# Changing a minibinder against a DUF2383 domain-containing protein

The target is a DUF2383 domain-containing protein from Bacteroidota.

Target sequence: MIKIKTLNTDISIHVLRKLLEINHNRIDVYKTAFNGTRYKDLKTFFTGCIKTSQKCNVELENEVQQLDGDILNNFSVTGKIFTFWMIINVALSNYGRKRILDYCKYGEEIVKKAYHKVLQKKNSKNITIKQIKIITKQQGLMESDHKNVSYLRDNSV

Starting binder, the first parent: MTKEELLEKLKALRARYTDPKVLKAIDDFYEQVADDGDDYTEKEYESMYKHHAPAIEILDKQEKAKQ

Modelled complex:
Amino acid sequence: MIKIKTLNTDISIHVLRKLLEINHNRIDVYKTAFNGTRYKDLKTFFTGCIKTSQKCNVELENEVQQLDGDILNNFSVTGKIFTFWMIINVALSNYGRKRILDYCKYGEEIVKKAYHKVLQKKNSKNITIKQIKIITKQQGLMESDHKNVSYLRDNSV
Amino acid sequence: MTKEELLEKLKALRARYTDPKVLKAIDDFYEQVADDGDDYTEKEYESMYKHHAPAIEILDKQEKAKQ
Repeated sequence: MIKIKTLNTDISIHVLRKLLEINHNRIDVYKTAFNGTRYKDLKTFFTGCIKTSQKCNVELENEVQQLDGDILNNFSVTGKIFTFWMIINVALSNYGRKRILDYCKYGEEIVKKAYHKVLQKKNSKNITIKQIKIITKQQGLMESDHKNVSYLRDNSV
Repeated sequence: MTKEELLEKLKALRARYTDPKVLKAIDDFYEQVADDGDDYTEKEYESMYKHHAPAIEILDKQEKAKQ
């Protein structure tokens, strides 16, 4: 089947690539954090988030490929979401447990906002019903991770 | 704080540094805030500054340690 690329297809690819970039940066930051912490519960949290973002990106990559879009290999140069994750990475490399969790919660709020923006009516008109269902499911997984980090933060002395 | 208050605080923050990597980090964040719509609450803008300013200071110290 030959896929026809249109202006709406290009906008759809752009939307999906923004979520791919967020998840890719999240994976990279949390892999570094995993290696840099000795707290086993933080390692468990980071592992769960990494697995979630890896699964999300498989789904998003499949959708980009079905739209005949290229998968970007270098996310670090593409956008302002990188700037947020760079700041979080600096914090995770330098702070103790309580502040690490505060910055993780901040990072999860950025992810949550990004998913919310994609699903707003003004933006969701450019993606398919299938893609809305995929992204809505991923949003739910991100809300679960946000609850987990909030619990860890609130129970840290 | 409002969006405009955050942007002014980022200008003031920028004036405290000289390292090009630190200035780029502040400028990229400034542009992201300026180019986004007004869809953040005042508490969210306050949270942005609260998290970014201390991390910028650490980035600056890290860059100075390389000199």

All structures and binding outcomes here are computed predictions, not laboratory measurements.

## Step 1

Before the binder changes Asp28→Gly and Glu44→Lys go on an order sheet, are they expected to hurt binding?

Yes, predicted binding suffers greatly. In the parent, Asp28 rests against target Thr83, and Glu44 forms a salt bridge with target Lys113. The variant has no reliable placement on the target. Lysine may repel Lys113, and glycine may loosen the binder's second helix, so either change could be responsible. The parent stays.

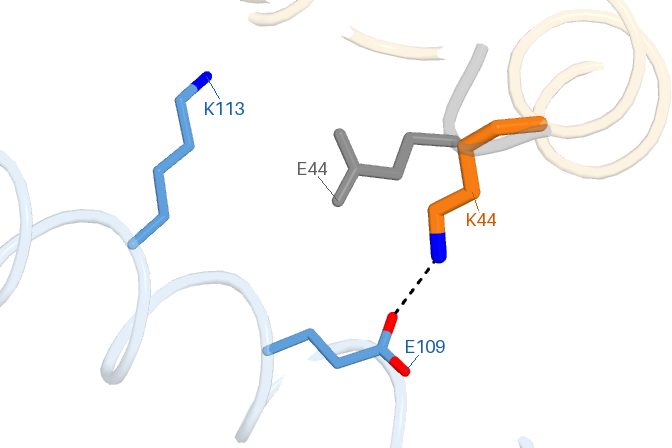
Glu44→Lys near target Glu109 and Lys113, with the old side chain gray, the new one orange and target residues blue. Dashes in these pictures mark polar contacts in a single prediction; the description keeps to bonds found in a majority of the models.

## Step 2

Would a variant with Phe29→Leu and Glu31→Gln bind more weakly than the parent, or more strongly?

Much more weakly, the prediction says, and both changes are dropped. The parent's Phe29 lies against target Phe84, while its Glu31 has no consistent partner. How the variant docks is uncertain, but leucine may be a poor substitute where two aromatic rings meet.

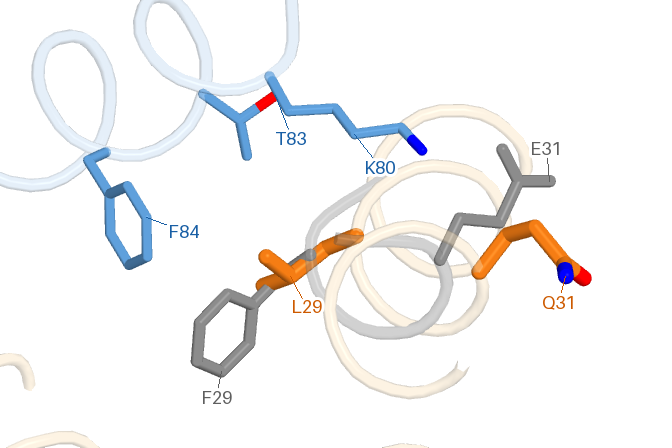
Phe29→Leu and Glu31→Gln, overlaid on the parent's pose, with target Lys80, Thr83 and Phe84.

## Step 3

Relative to the parent, would Asp39→Leu and Tyr40→Phe raise or lower binding?

They lower predicted binding sharply and are discarded. Binder Asp39 forms a salt bridge with target Lys117 and a backbone hydrogen bond to target Lys113. In the adjoining loop, binder Tyr40 leans on Lys113 and hydrogen-bonds to Lys117. No dependable complex emerges for the variant, plausibly because neither new side chain offers Lys117 an oxygen.

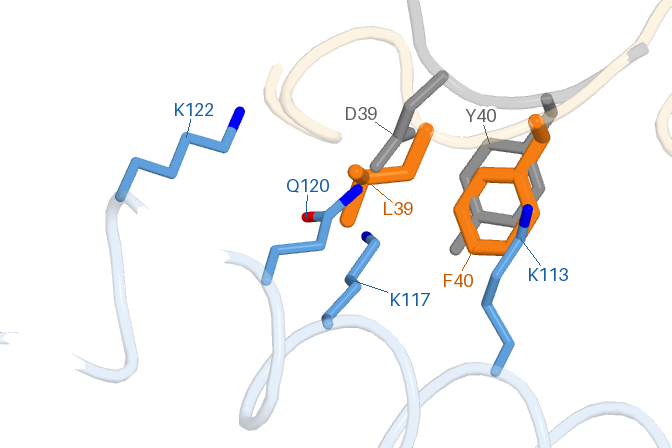
Asp39→Leu and Tyr40→Phe, overlaid on the parent's pose, with target Lys113 and Lys117.

## Step 4

How do Ser47→Gly and Pro54→Glu affect the thermodynamic favorability of binding?

Computed favorability goes far down, so the parent stays. In the binder's third helix, Ser47 only grazes target Tyr106, and Pro54 grazes target Tyr95 and Tyr103. These light contacts explain little, and the variant's own are uncertain. Glycine may destabilize the helix, or glutamate's charge may be unwelcome beside the rings.

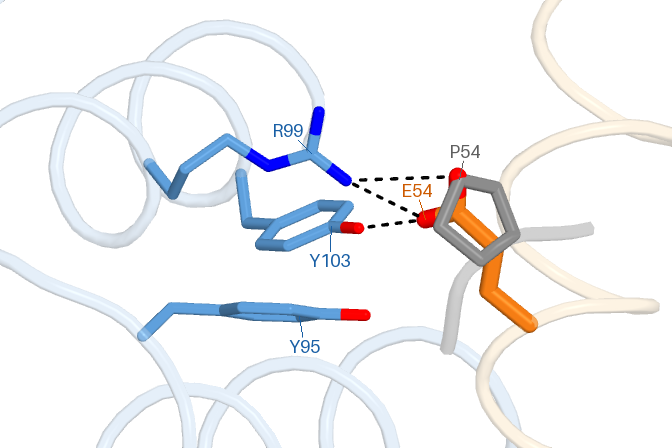
Pro54→Glu with target Tyr95, Arg99 and Tyr103.

## Step 5

Is binding increased, decreased or unchanged by Asp28→Leu and Gln32→Asp?

Decreased, by prediction, and neither is kept. Binder Leu28 meets target Thr83, as the aspartate does. The parent's Gln32 touches target Lys80 and Phe84 and hydrogen-bonds to the Lys80 backbone, whereas Asp32 retains only the packing against Lys80. Binder Phe29 also loses Phe84. Aspartate, shorter than glutamine and lacking its hydrogen-bond donor, may be unable to span this patch.

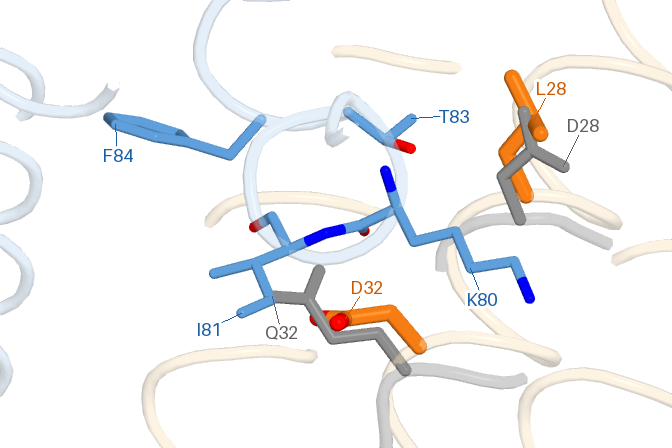
Gln32→Asp and Asp28→Leu with target Lys80, Thr83 and Phe84.

## Step 6

Would Asp35→Asn and Lys50→Leu hurt binding to the target?

Yes, modelled binding suffers, and the parent is retained. Binder Asp35 forms a salt bridge with target Lys80, but the similarly sized, neutral Asn35 holds no lasting contact. Binder position 50 also gives up a faint touch on target Tyr103. The lost charge pair seems the likelier cause, though it is not tested alone.

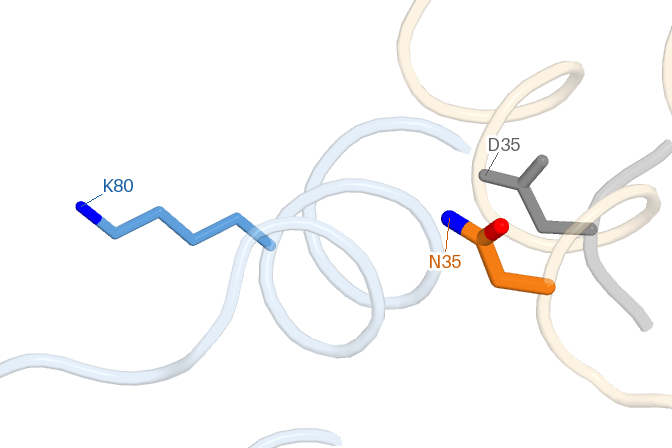
Asp35→Asn with target Lys80.

## Step 7

Would the variant carrying Asp36→Glu and Ile58→Val be a weaker or stronger binder than the parent?

Stronger, according to the prediction, and it becomes the parent. The contacts do not explain the gain. Binder Asp36 has a salt bridge with target Lys117, which the longer Glu36 merely brushes. Binder Val58 sits against target Val90, Asn94 and Tyr95, just as isoleucine does. Both changes preserve their side chain's chemical character, and neither can take sole credit.

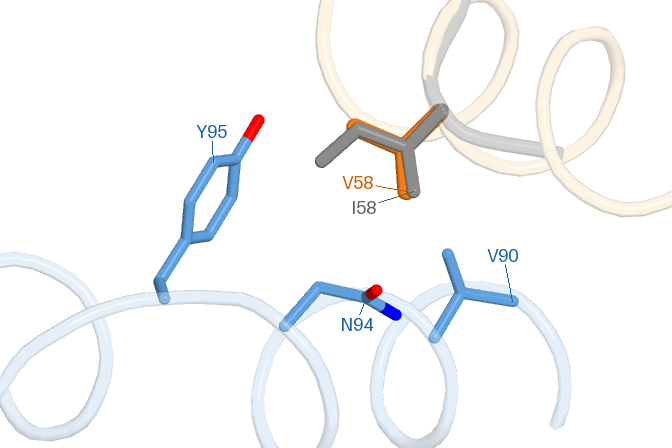
Ile58→Val with target Val90, Asn94 and Tyr95.

## Step 8

Should Pro54→Thr and Ile56→Thr raise or lower binding relative to this parent?

They are predicted to lower it greatly and are set aside. The contacts show no reason: binder residue 54 skims target Tyr95, Arg99 and Tyr103 before and after, and residue 56 has no regular target partner in either design. Perhaps the threonines disturb the shape or internal packing of the third helix.

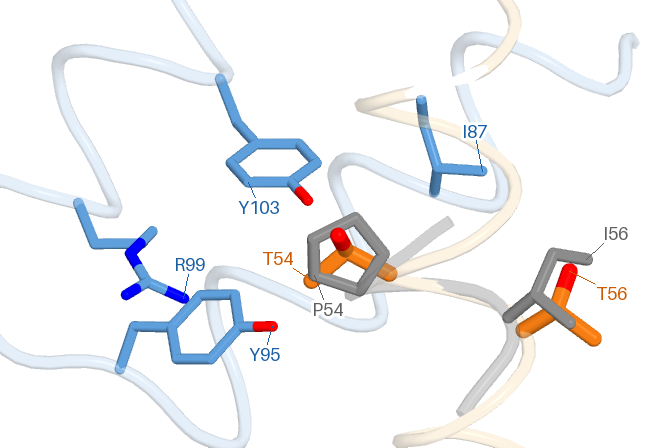
Pro54→Thr and Ile56→Thr with target Ile87, Tyr95, Arg99 and Tyr103.

## Step 9

What happens to the favorability of binding with Glu31→Pro and Glu44→Met?

It drops steeply in the prediction, leaving the parent in place. In this parent, Glu31 rests on target Lys80, a contact that proline loses. Binder Met44 still lies against target Lys113 but cannot form glutamate's salt bridge, and the binder shifts on the target. Both the missing charge and a proline distorting the second helix could contribute.

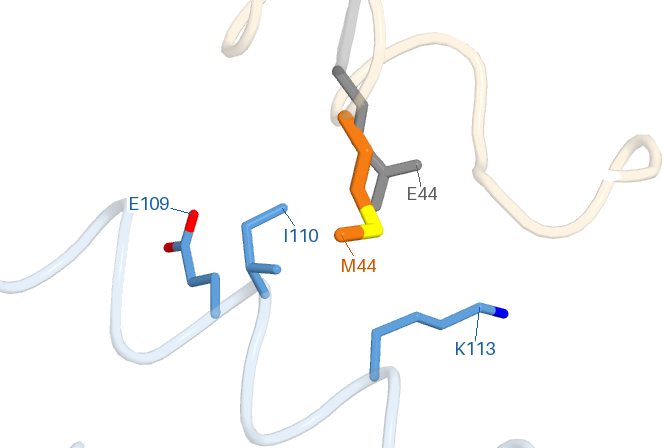
Glu44→Met with target Glu109, Ile110 and Lys113.

## Step 10

Do Ala25→Ser and Asp28→Gln leave binding increased, decreased or unchanged?

Predicted binding is essentially unchanged, and the parent stays. Binder Ala25 lightly touches target Thr83 and Met86, while Ser25 settles more fully against Met86. At binder position 28, glutamine makes less contact with Thr83 than aspartate does. A small gain and a small loss may cancel, or neither may matter much.

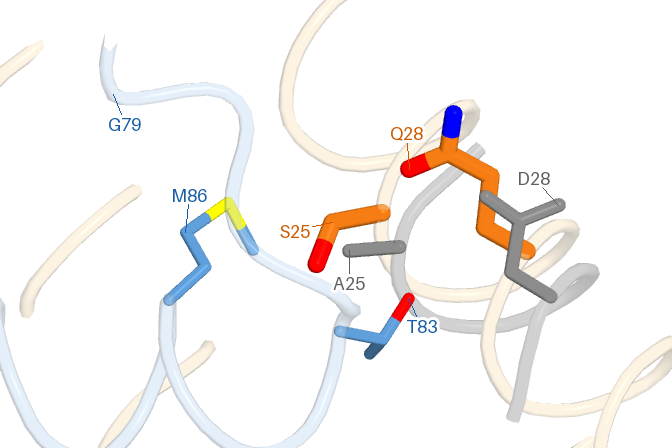
Ala25→Ser and Asp28→Gln with target Gly79, Thr83 and Met86.

## Step 11

If Ala55→Leu and Leu59→Ile went on the order sheet, would binding suffer?

Yes, it is predicted to weaken, so neither is carried forward. Binder Ala55 contacts target Ile87, and Leu55 additionally reaches target Val90, Ala91, Tyr95 and Tyr103. Binder Ile59 also meets Val90 more fully than leucine does. More contact need not mean a better fit: the added bulk at 55 may crowd a surface that alanine already suits.

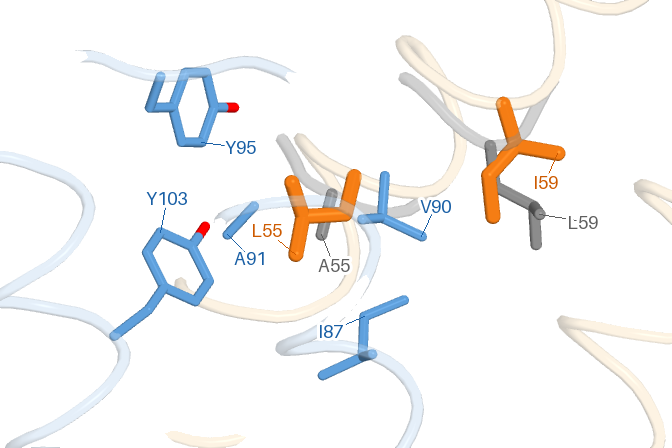
Ala55→Leu and Leu59→Ile with target Ile87, Val90, Ala91, Tyr95 and Tyr103.

## Step 12

Would Asp28→Ser and Ser47→Glu make binding weaker or stronger than the parent's?

Far weaker, as modelled, and both are dropped. Binder Ser28 loses aspartate's contact with target Thr83, while Glu47 only brushes target Tyr106, as serine does. The lost packing may contribute, but weakening it in step 10 brings no net cost, so the contacts explain this result only in part.

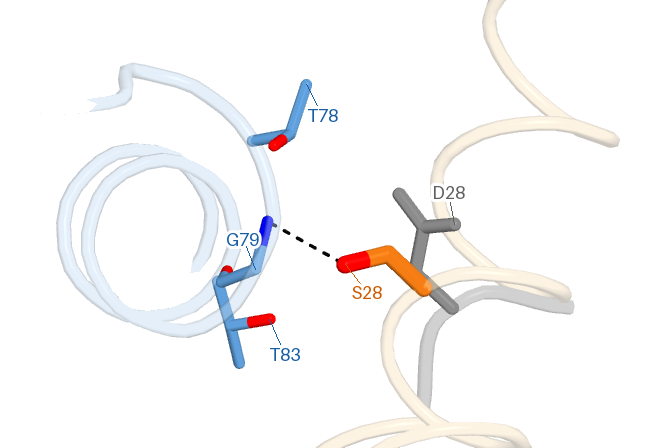
Asp28→Ser with target Thr78, Gly79 and Thr83.

## Step 13

Compared with the parent, would Glu44→Gln and Ala55→Tyr raise or lower binding?

They lower computed binding by a wide margin, and the parent stands. Its Glu44 pairs with target Lys113 and its Ala55 sits against target Ile87, but the variant cannot be placed with confidence. Glutamine removes the charge, and tyrosine may be too large for its space, consistent with the leucine in step 11.

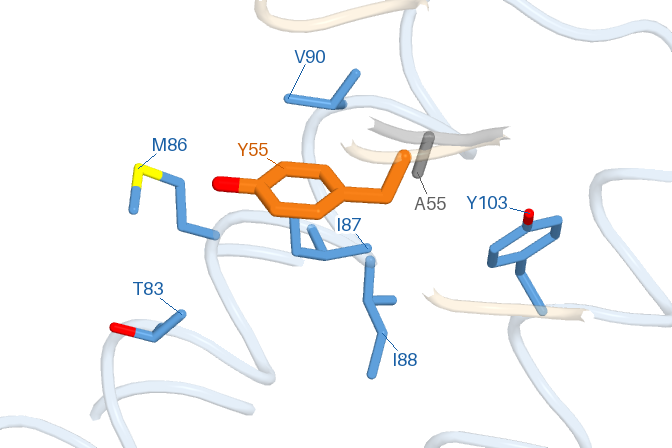
Ala55→Tyr, overlaid on the parent's pose, with target Met86, Ile87, Val90 and Tyr103.

## Step 14

How does the favorability of binding respond to Glu44→Lys and Gln62→Glu?

Predicted favorability falls heavily, and neither change is kept. The parent's Gln62 scarcely reaches target Val90 and Asn94, whereas its Glu44 holds the salt bridge to target Lys113. The variant's docking is unresolved, but charge reversal is the stronger suspect. Lysine, methionine and glutamine at 44 all accompany large losses, though always alongside another change.

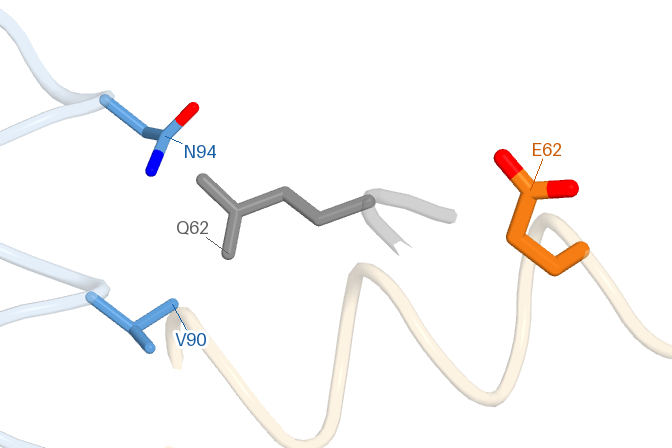
Gln62→Glu, overlaid on the parent's pose, with target Val90 and Asn94.

## Step 15

With Ala25→Lys and Glu36→Asp, does binding count as increased, decreased or unchanged?

Decreased in the prediction, so the parent remains. Binder Lys25 keeps alanine's light touch on target Met86 but not on target Thr83. Either acid at binder position 36 just grazes target Lys117, and binder Gln32 even gains a hydrogen bond to the target's Lys80 backbone. The contacts offer no clear cause. Together with step 7, the result suggests a preference for glutamate at 36 without isolating it.

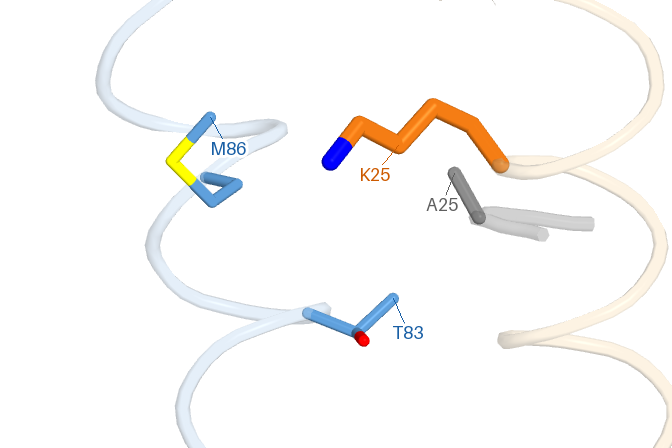
Ala25→Lys with target Thr83 and Met86.

## Step 16

Do Glu31→Asp and His52→Phe come at a cost to binding?

Yes, the predicted cost is large, and both are discarded. Binder His52 nestles against target Phe84, Ile87 and Tyr106 and hydrogen-bonds to Tyr106, while binder Glu31 leans on target Lys80. The variant yields no trustworthy arrangement. Phenylalanine's ring cannot make histidine's hydrogen bond, and the shorter aspartate may fall short of Lys80.

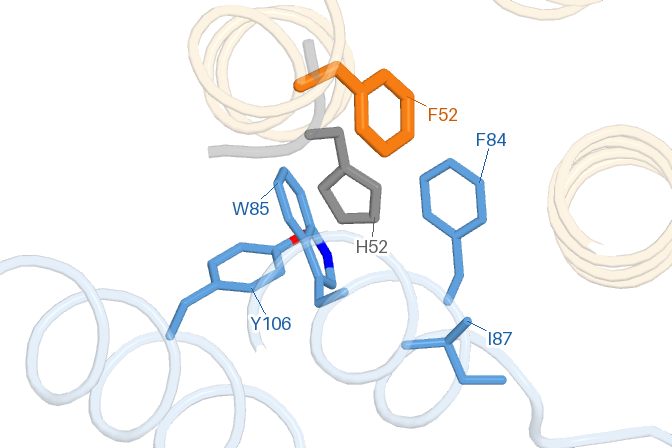
His52→Phe with target Phe84, Trp85, Ile87 and Tyr106.

## Step 17

Would a variant with Phe29→Tyr and Glu31→Gln hold the target more weakly or more strongly?

Much more weakly, by prediction, and the parent stays. Binder Phe29 meets target Phe84, whereas Tyr29 meets target Thr83, Phe84 and Ile87 with the binder docked differently. Binder Gln31 loses glutamate's contact with target Lys80. The added hydroxyl may not fit the original arrangement, but Glu31→Gln also appears in step 2 and could underlie both losses.

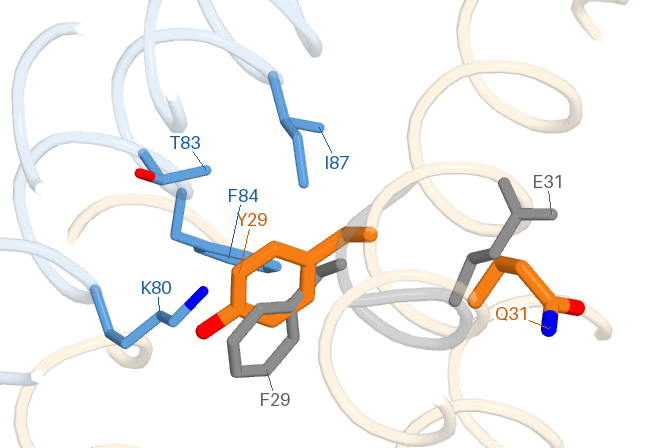
Phe29→Tyr and Glu31→Gln, with the parent overlaid on the variant's pose, beside target Lys80, Thr83, Phe84 and Ile87.

## Step 18

Would Arg16→Lys and Tyr45→Leu raise or lower binding relative to the parent?

They raise predicted binding, and both are kept. Binder position 16 lies in the first helix and 45 in the third, and neither has a persistent target contact before or after. Direct contacts therefore do not explain the gain. One or both changes may adjust how the binder's helices sit together.

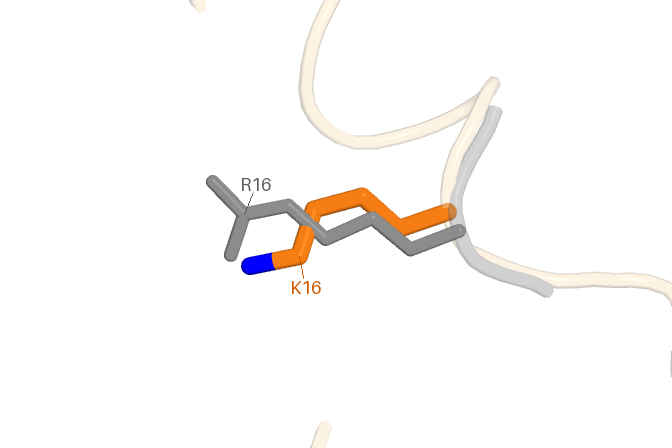
Arg16→Lys, with no target residue close enough to be drawn.

## The resulting design and what the predictions favor

The best design comes from step 18 and carries Arg16→Lys, Asp36→Glu, Tyr45→Leu and Ile58→Val. Its predicted binding is far better than the starting binder's, and its interface is modelled with confidence.

Final sequence: MTKEELLEKLKALRAKYTDPKVLKAIDDFYEQVADEGDDYTEKELESMYKHHAPAIEVLDKQEKAKQ

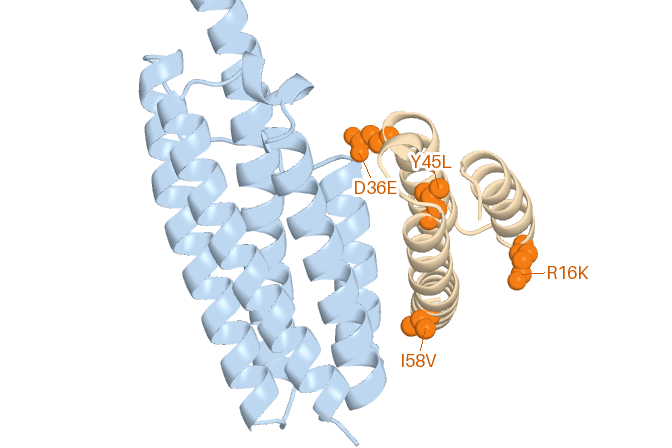
The whole final complex, with the target pale blue, the binder pale orange and side chains that differ from the start as orange spheres.

The predictions favor acidic binder side chains facing the target's lysines. In the final complex, binder Asp35 pairs with target Lys80, Glu36 with Lys18 and Lys117, Asp39 with Lys117, and Glu44 with Lys113. Binder Tyr40 also lies along Lys113, and binder Asp28 touches Lys80 and hydrogen-bonds to target Thr83.

On the target's aromatic and hydrophobic patch, they favor rings that can hydrogen-bond, beside compact nonpolar side chains. Binder His51, which no step changes, hydrogen-bonds to target Asp102 and rests on Tyr103 and Tyr106. Binder His52 meets target Ile87 and hydrogen-bonds to Tyr106, which binder Met48 also touches. Binder Ala55 now sits against target Tyr103, Val58 against Val90, Asn94 and Tyr95, and Leu59 against Val90.

Because the changes come in pairs, each single-position preference is an inference. With that limit, the predictions argue against removing the binder's negative charges at 35, 39 and 44, enlarging Ala55, replacing His52 with a nonpolar ring, or introducing glycine or proline into its helices. They favor preserving the chemistry of the contact surface, with room for gains from conservative changes there and from positions that make no direct contact.